# Swapping side chains on an antibody against a DUF1059 protein

The target was a small DUF1059 domain-containing protein from the Patescibacteria group, and the site in question was a mostly helical stretch in the latter half of its sequence. The binder was an antibody Fv. All complexes here were modeled, so the binding outcomes are predictions, not measurements.

Target: MVYTFTCSQGHDPVTFTAEAENDDEAVAKLMEEARGHLAEVHPDLASMSPDQTKQVIISNWTKSES

Starting design: VH: QVQLVETGGGLVQPGGSLRLSCEASEINFSKSVMTWVRQAPGKGLEWVSLINDKGRALLSDSLKGRFTVSRDNSKNTMNLEMNSLRAGDTAVYYCARSLWGDEPPKEVWGQGTTVTVSS VL: AIQLTQSPSSLSASVGDRVTITCQATHDVLLFANWYQQKPGKAPKLLIYDNKKLQTGVPSRFSGSGFGTTFTFTISSLQPEDIATYFCHQILIGTQIFGPGTKVEIK

This is the structural model for those sequences.
Amino acid sequence: MVYTFTCSQGHDPVTFTAEAENDDEAVAKLMEEARGHLAEVHPDLASMSPDQTKQVIISNWTKSES
Amino acid sequence: QVQLVETGGGLVQPGGSLRLSCEASEINFSKSVMTWVRQAPGKGLEWVSLINDKGRALLSDSLKGRFTVSRDNSKNTMNLEMNSLRAGDTAVYYCARSLWGDEPPKEVWGQGTTVTVSS
Amino acid sequence: AIQLTQSPSSLSASVGDRVTITCQATHDVLLFANWYQQKPGKAPKLLIYDNKKLQTGVPSRFSGSGFGTTFTFTISSLQPEDIATYFCHQILIGTQIFGPGTKVEIK
């Protein structure tokens, strides 16, 4: 299953994609792929807890069959 | 032990400018997300700004265009430049450090510096 | 824009009483609230983060919960040293917001 997280807050859209078997694996992969971007471009997210950051990703992702 | 010290507060006339500084000691300043929070006399807390370890800043919408935040990692300082000051900017200004990489989070607050905007 | 309200704005209670403060968000945007204690003339101190997690060194009489846009902070048995103003706080995308605060006094 392909999980897509698109970040467009205050900039042109940037998309992160992970292929994962379940939601927990997808979160881990997407957090790793997007960590540098979120911390650098979204300084607000640098103040968030890990659990809050996870919810931001889950609330804004899309799933599609690979 | 005092790890964050705010300076630069004082009395200023409306329309004036001030520069506040937050000097850090005994913390890993260069890896810290730093914030400014203010509190008007007898009022609640109001978030002002933050600046991450890469120097990317975010300011409260109501303060954009008048306030600027910056940091100098070589001096372990964060600065708040305040322009076009008005009576509503009268407050105690706190700097704070947040590190959410640890569980539980590790927060440090300064004691605050007072800004008074008065004719 | 999202705002936080707190209820009540102030309260007076006896030592040993259970005290409950409610924080309400205007939108169901994020599910996490932090709670700060501020004593007169002092900087704020974080007590509760992520709705219900206790910060290091915070007594167990402090607790929190959250569901939907409603967040609750409780002191199970009020002590004289708990005289303070309590603020709910949220970190949002693009901003951070504090509730207006609740003053807690001893009768």

Binder residues are tagged HC (heavy chain) or LC (light chain) and numbered sequentially along each chain, not by an antibody scheme. Untagged residues belong to the target. Each mutant was compared with the working design, the best one so far. Initially that was the starting Fv, which the modeling could not place reliably on the target.

## CDR-H2 and its neighboring loops

For HC N52→Y + LC I91→L + LC I93→H, we'd expect weaker binding than the starting design's. Neither version settled into a trustworthy pose, so no contacts explain the effect of these CDR-H2 and CDR-L3 swaps.

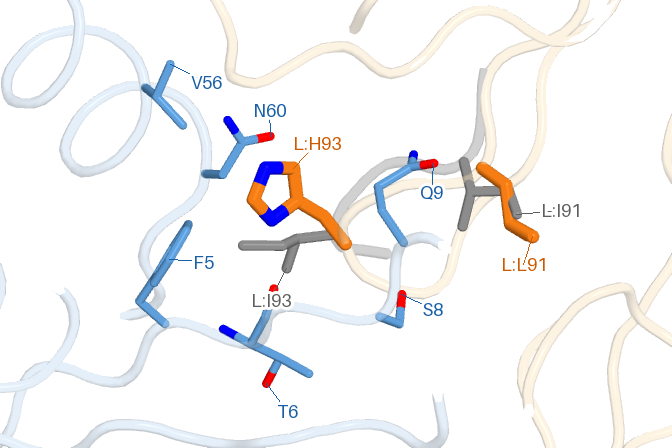
LC I93→H and LC I91→L near F5, Q9 and V56, with the old binder laid onto the new pose (old side chains gray, new ones orange, target residues blue). In every panel, a dashed line is a polar contact in that particular model; a bond that most other predictions lack is treated as absent in the text.

HC L50→V + HC L99→D performed far better in the prediction and became the working design. A well-defined complex appeared, with HC V50 in CDR-H2 resting against P43, while HC D99 in CDR-H3 made no lasting contact. Compact, nonpolar valine plausibly suits a proline ring, though either swap could have driven the gain.

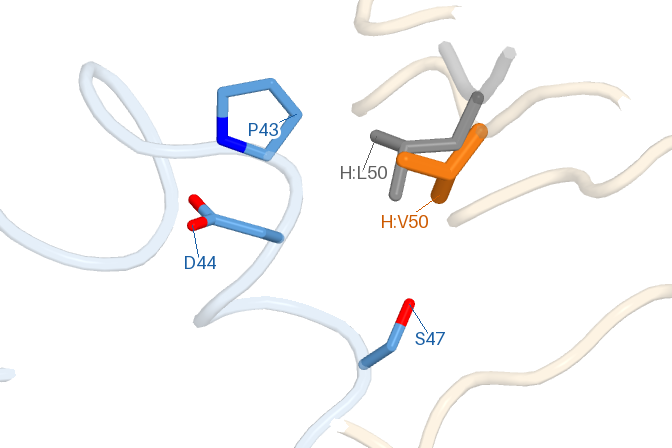
HC L50→V beside P43, D44 and S47.

HC V50→E + HC G101→S versus the working design: much weaker predicted binding. The pose became unreliable. Glutamate may have been a poor substitute for valine against P43, especially with acidic D44 nearby. HC G101 in CDR-H3 had only grazed R35 and P50.

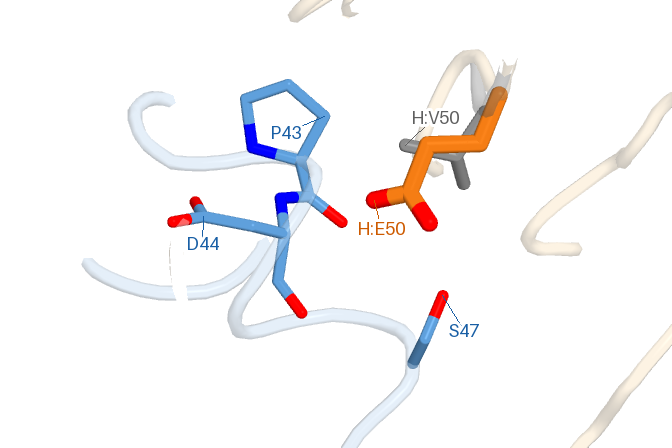
HC V50→E near P43 and D44, with the mutant laid onto the earlier pose.

HC N52→D + LC F32→L + LC K53→Y lost heavily on predicted affinity. No dependable pose remained. HC N52 had hydrogen-bonded to the backbone of A39 and E40, which aspartate, lacking a donor, cannot do in the same way. LC F32 in CDR-L1 had lain against D51, Q52 and Q55, and LC K53 in CDR-L2 had formed a salt bridge with D51. Any of these losses could have mattered.

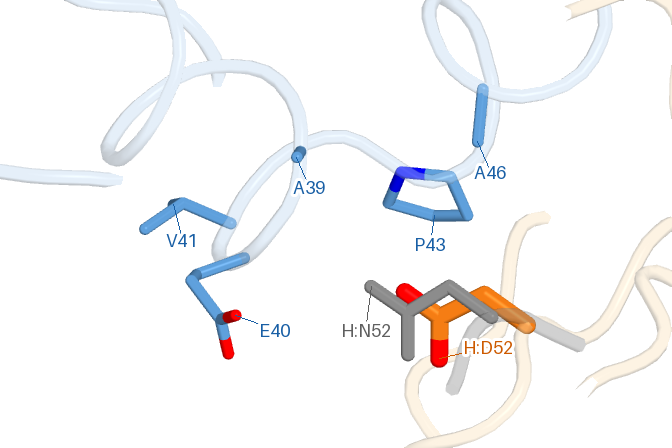
HC N52→D beside A39, E40 and P43.

## The heavy-chain loops and CDR-L3 along A39 to S49

With HC V33→I + HC R56→K + HC W100→L, binding should weaken. HC I33 in CDR-H1 added S47 to valine's contact with A46, and HC L100 kept tryptophan's contact with S49 while trading packing on S47 for a backbone hydrogen bond. However, HC K56 held only P43 where arginine had also reached V41, and HC L58 came off P43. Thinner coverage around the proline may have outweighed the gains.

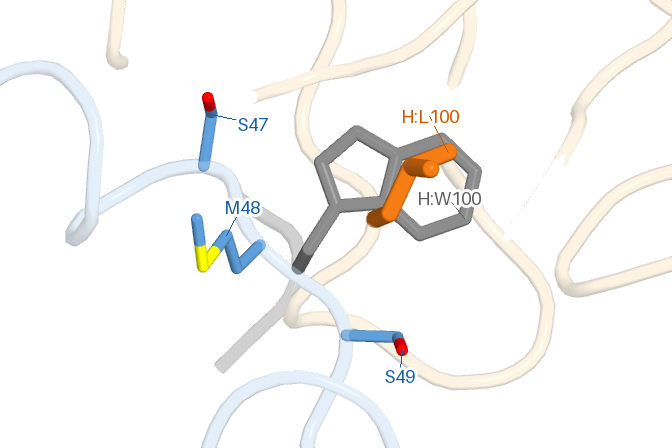
HC W100→L beside S47, M48 and S49.

With HC N52→K + HC W100→Y + HC G101→T, binding was predicted to be far poorer. The model no longer placed the Fv with confidence. Lysine may have been too long for asparagine's backbone bonds, and tyrosine offered less surface than tryptophan to S47 and S49.

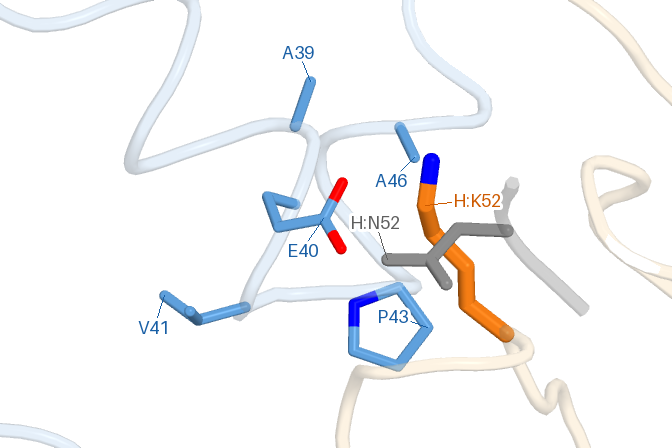
HC N52→K beside A39, E40 and P43.

For HC V33→F + LC I91→S + LC G94→R, we'd expect much weaker binding. Again the pose was uncertain. Serine removed the nonpolar bulk that LC I91 had set against S47 and M48. Phenylalanine may have crowded A46, and arginine may have disturbed the backbone hydrogen bond from LC G94 to D44.

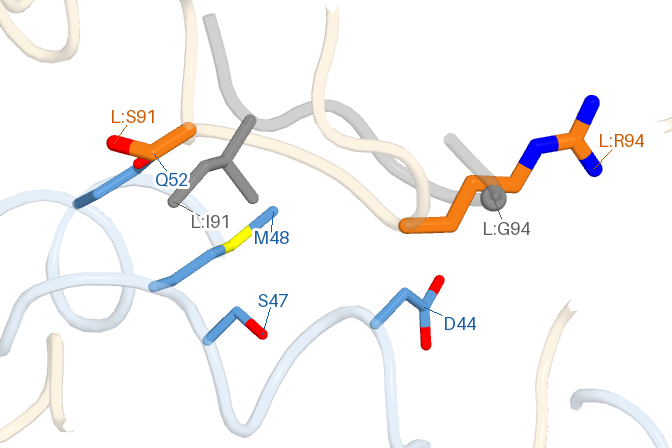
LC G94→R and LC I91→S near D44, S47, M48 and Q52, with the mutant laid onto the earlier pose.

HC S30→E + HC R56→K performed worse in the model. HC position 30 stayed off the target, while HC K56 exchanged V41 for a salt bridge with E40. Meanwhile HC V50 left P43, HC N52 lost its bond to the E40 backbone, and HC K54 stopped touching E40. The new charge pair apparently did not repay those losses.

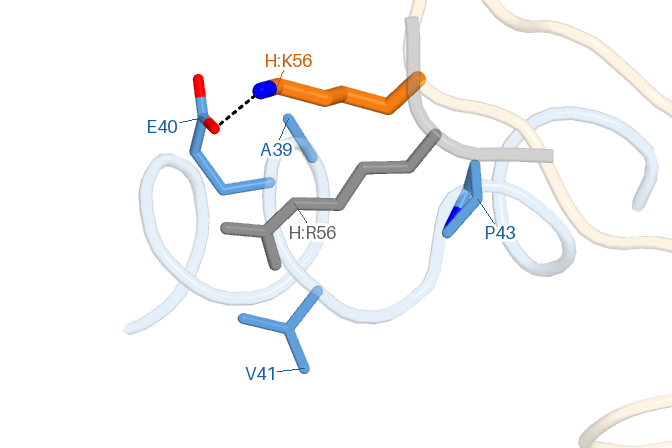
HC R56→K beside E40, V41 and P43.

## The rim and center of the interface

HC D53→S + LC V29→T versus the working design: stronger predicted binding, so both swaps were carried forward. Neither position, in CDR-H2 and CDR-L1 respectively, touched the target steadily before or after, so contacts leave the gain unexplained. Removing a negative charge from the loop facing E40 might have helped.

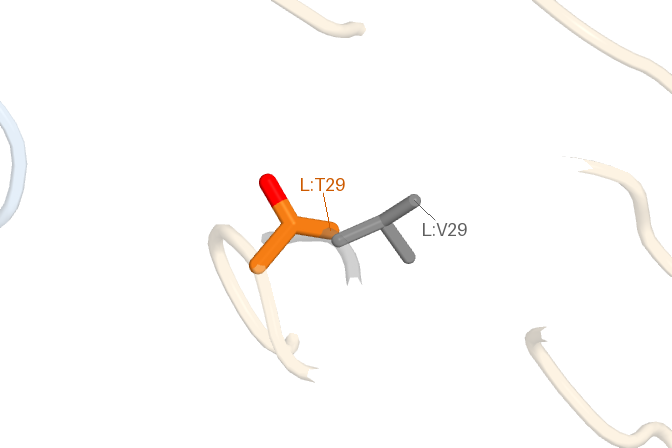
LC V29→T, with no target residue close enough to draw.

HC G101→N + LC L30→V + LC Q96→F lost badly on predicted affinity. The complex had no reliable arrangement. LC L30 had leaned on Q52 and V56, while HC G101 and LC Q96 had only brushed the target, the latter at S47. Larger side chains at those two spots may have fitted poorly, but the swaps cannot be separated.

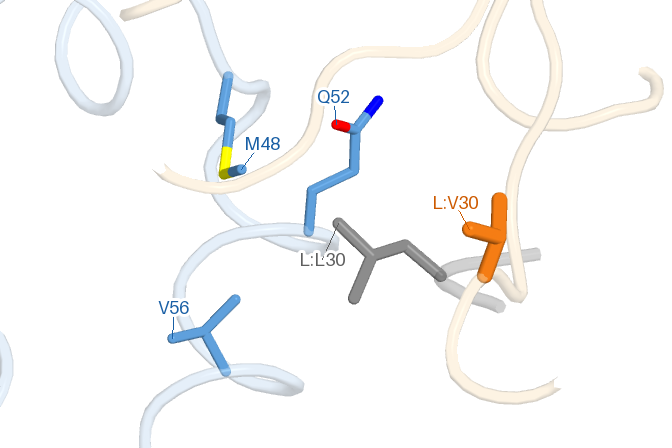
LC L30→V near M48, Q52 and V56.

With HC V50→L + LC L92→F, binding should weaken sharply. Restoring leucine opposite P43 coincided with an uncertain pose, as in the starting design. The larger ring at LC position 92, where leucine had skimmed D44 and M48, may also have contributed.

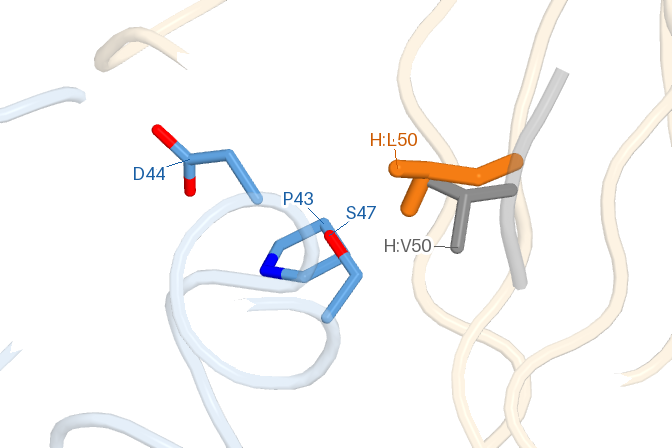
HC V50→L beside P43, D44 and S47.

## The A39 and E40 backbone and the CDR-H3 contacts

With HC N52→S + HC G101→M + LC A33→V, predicted binding was comparable, and the working design stayed. HC S52 kept a bond to the E40 backbone and touched E40, V41 and P43, while HC S53 and HC K54 gained bonds to the backbone of A39 and E40. HC M101 lay against R35 and A46 and bonded to R35 through its backbone, so this position could hold more than glycine. LC V33 made no steady contact. HC V33 lost A46 and HC R56 lost its bond to E40, perhaps canceling the gains.

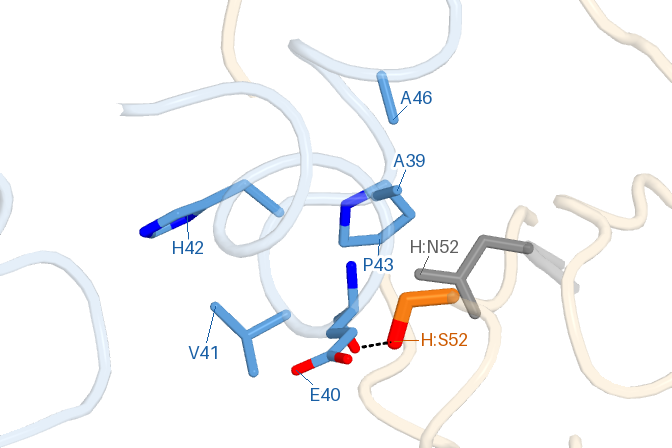
HC N52→S beside A39, E40, V41 and P43.

For HC N52→H + HC K54→H + LC D50→L, we'd expect far weaker binding. No convincing pose emerged. Histidine rings may have fitted badly where asparagine and lysine had met A39 and E40. Leucine removed the like-charge clash between LC D50 and D51, but it could not make aspartate's hydrogen bond to S49.

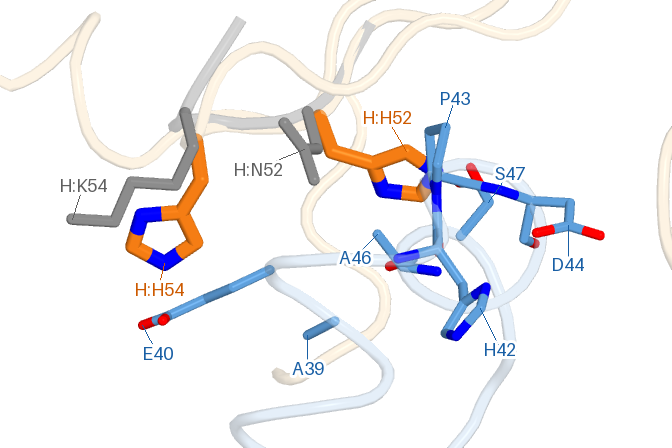
HC N52→H and HC K54→H near A39, E40 and P43, with the mutant laid onto the earlier pose.

HC N52→G + HC W100→Y performed far worse in the prediction. This time the pose held, exposing the losses. HC G52 lacked asparagine's hydrogen bonds and only grazed A39 and P43. HC Y100 just brushed M48, where tryptophan had covered S47, M48 and S49. HC R56 also let go of E40 and P43, and new bonds from HC S53 to A39 evidently could not compensate.

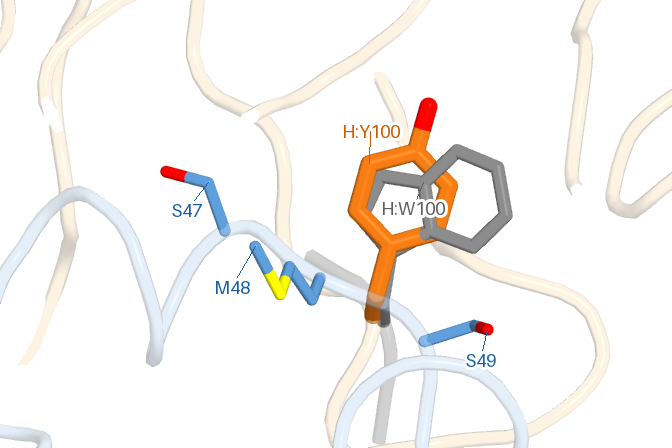
HC W100→Y beside S47, M48 and S49.

## The patches around Q52 and P43

LC L30→D + LC L31→G + LC G94→N versus the working design: stronger predicted binding, and all three swaps were adopted. LC D30 gave up leucine's contact with V56 but stayed against Q52 and added a hydrogen bond, a natural pairing of carboxylate and amide. LC G31, like the leucine before it, made no steady contact, and LC N94 preserved the backbone bond to D44. LC I93 gained L45 as HC W100 lost S47. The new polar and nonpolar contacts plausibly shared the credit.

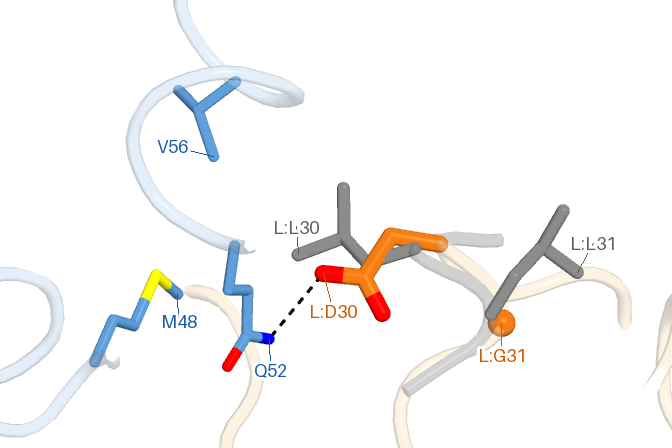
LC L30→D and LC L31→G near M48, Q52 and V56.

HC V33→I + HC V50→A lost by a wide margin on predicted affinity. HC I33 still met A46, but HC A50 no longer reached P43, and HC W100 slipped off S49. Alanine was probably too small to support the proline.

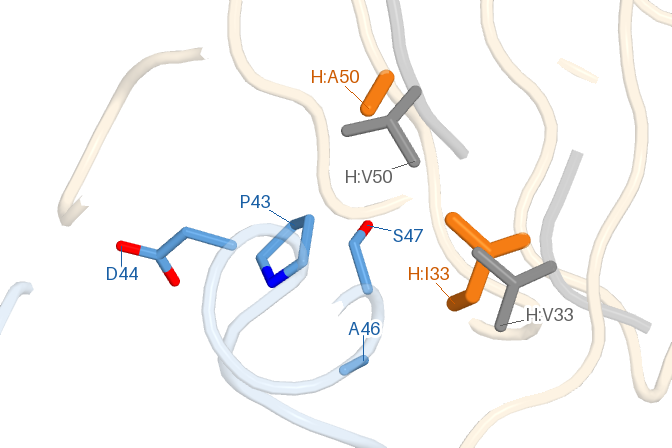
HC V33→I and HC V50→A beside P43, D44, A46 and S47.

With HC V50→L + LC T29→I, binding should weaken. Leucine did pack against P43 here, so it could be accommodated, and LC position 29 remained out of contact. Yet LC D30 lost its packing on Q52 and LC I93 left L45, suggesting that one swap or both had shifted the light chain's fit.

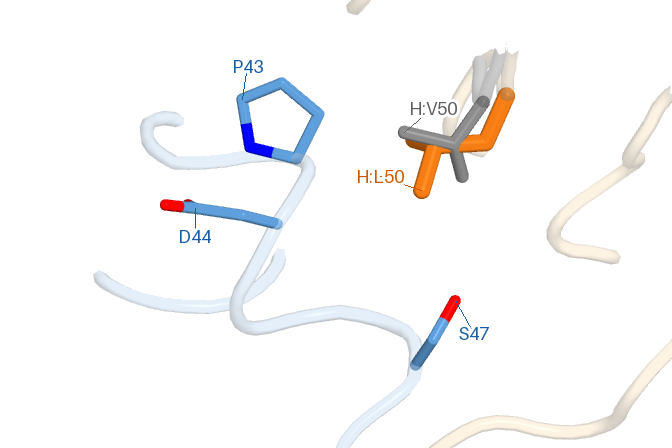
HC V50→L beside P43, D44 and S47.

## What the target wants from a binder

The best design carried HC L50→V + HC D53→S + HC L99→D + LC V29→T + LC L30→D + LC L31→G + LC G94→N. It had a confidently modeled interface and far better predicted binding than the start.

Final design: VH: QVQLVETGGGLVQPGGSLRLSCEASEINFSKSVMTWVRQAPGKGLEWVSVINSKGRALLSDSLKGRFTVSRDNSKNTMNLEMNSLRAGDTAVYYCARSDWGDEPPKEVWGQGTTVTVSS VL: AIQLTQSPSSLSASVGDRVTITCQATHDTDGFANWYQQKPGKAPKLLIYDNKKLQTGVPSRFSGSGFGTTFTFTISSLQPEDIATYFCHQILINTQIFGPGTKVEIK

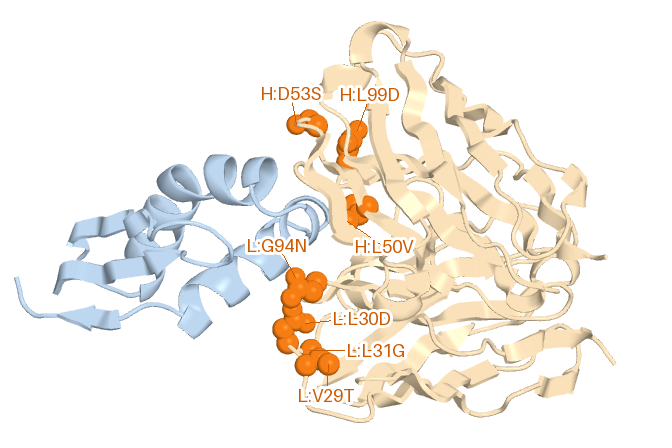
The whole final complex, with the target pale blue, the binder pale orange and side chains that differ from the start as orange spheres.

Because swaps always came in groups, single-position preferences remain inferences. The predictions favored surrounding P43 with CDR-H2: a compact nonpolar valine at HC 50, backed by HC R56 and HC L58. At HC 52 they favored a small hydrogen-bond donor for the backbone around A39 and E40, with asparagine retained and serine tolerated in one combination. HC K54 against E40 and HC V33 against A46 flanked this patch.

Further along, they favored a broad tryptophan at HC 100 over S49, and nonpolar LC I91 and LC I93 against M48 and L45, with the LC N94 backbone bonding to D44. Around S49, D51 and Q52, the preferred design offered hydrogen-bonding aspartates at LC 50 and LC 30, an aromatic LC F32 and a positive LC K53.

The predictions disfavored mutants with alanine, leucine or glutamate at HC 50; glycine, charged or ring-bearing residues at HC 52; larger residues at HC 33; lysine at HC 56; or smaller residues at HC 100. HC E103 and LC D50 still sat close to the like-charged D51, and no mutant tested that repulsion on its own.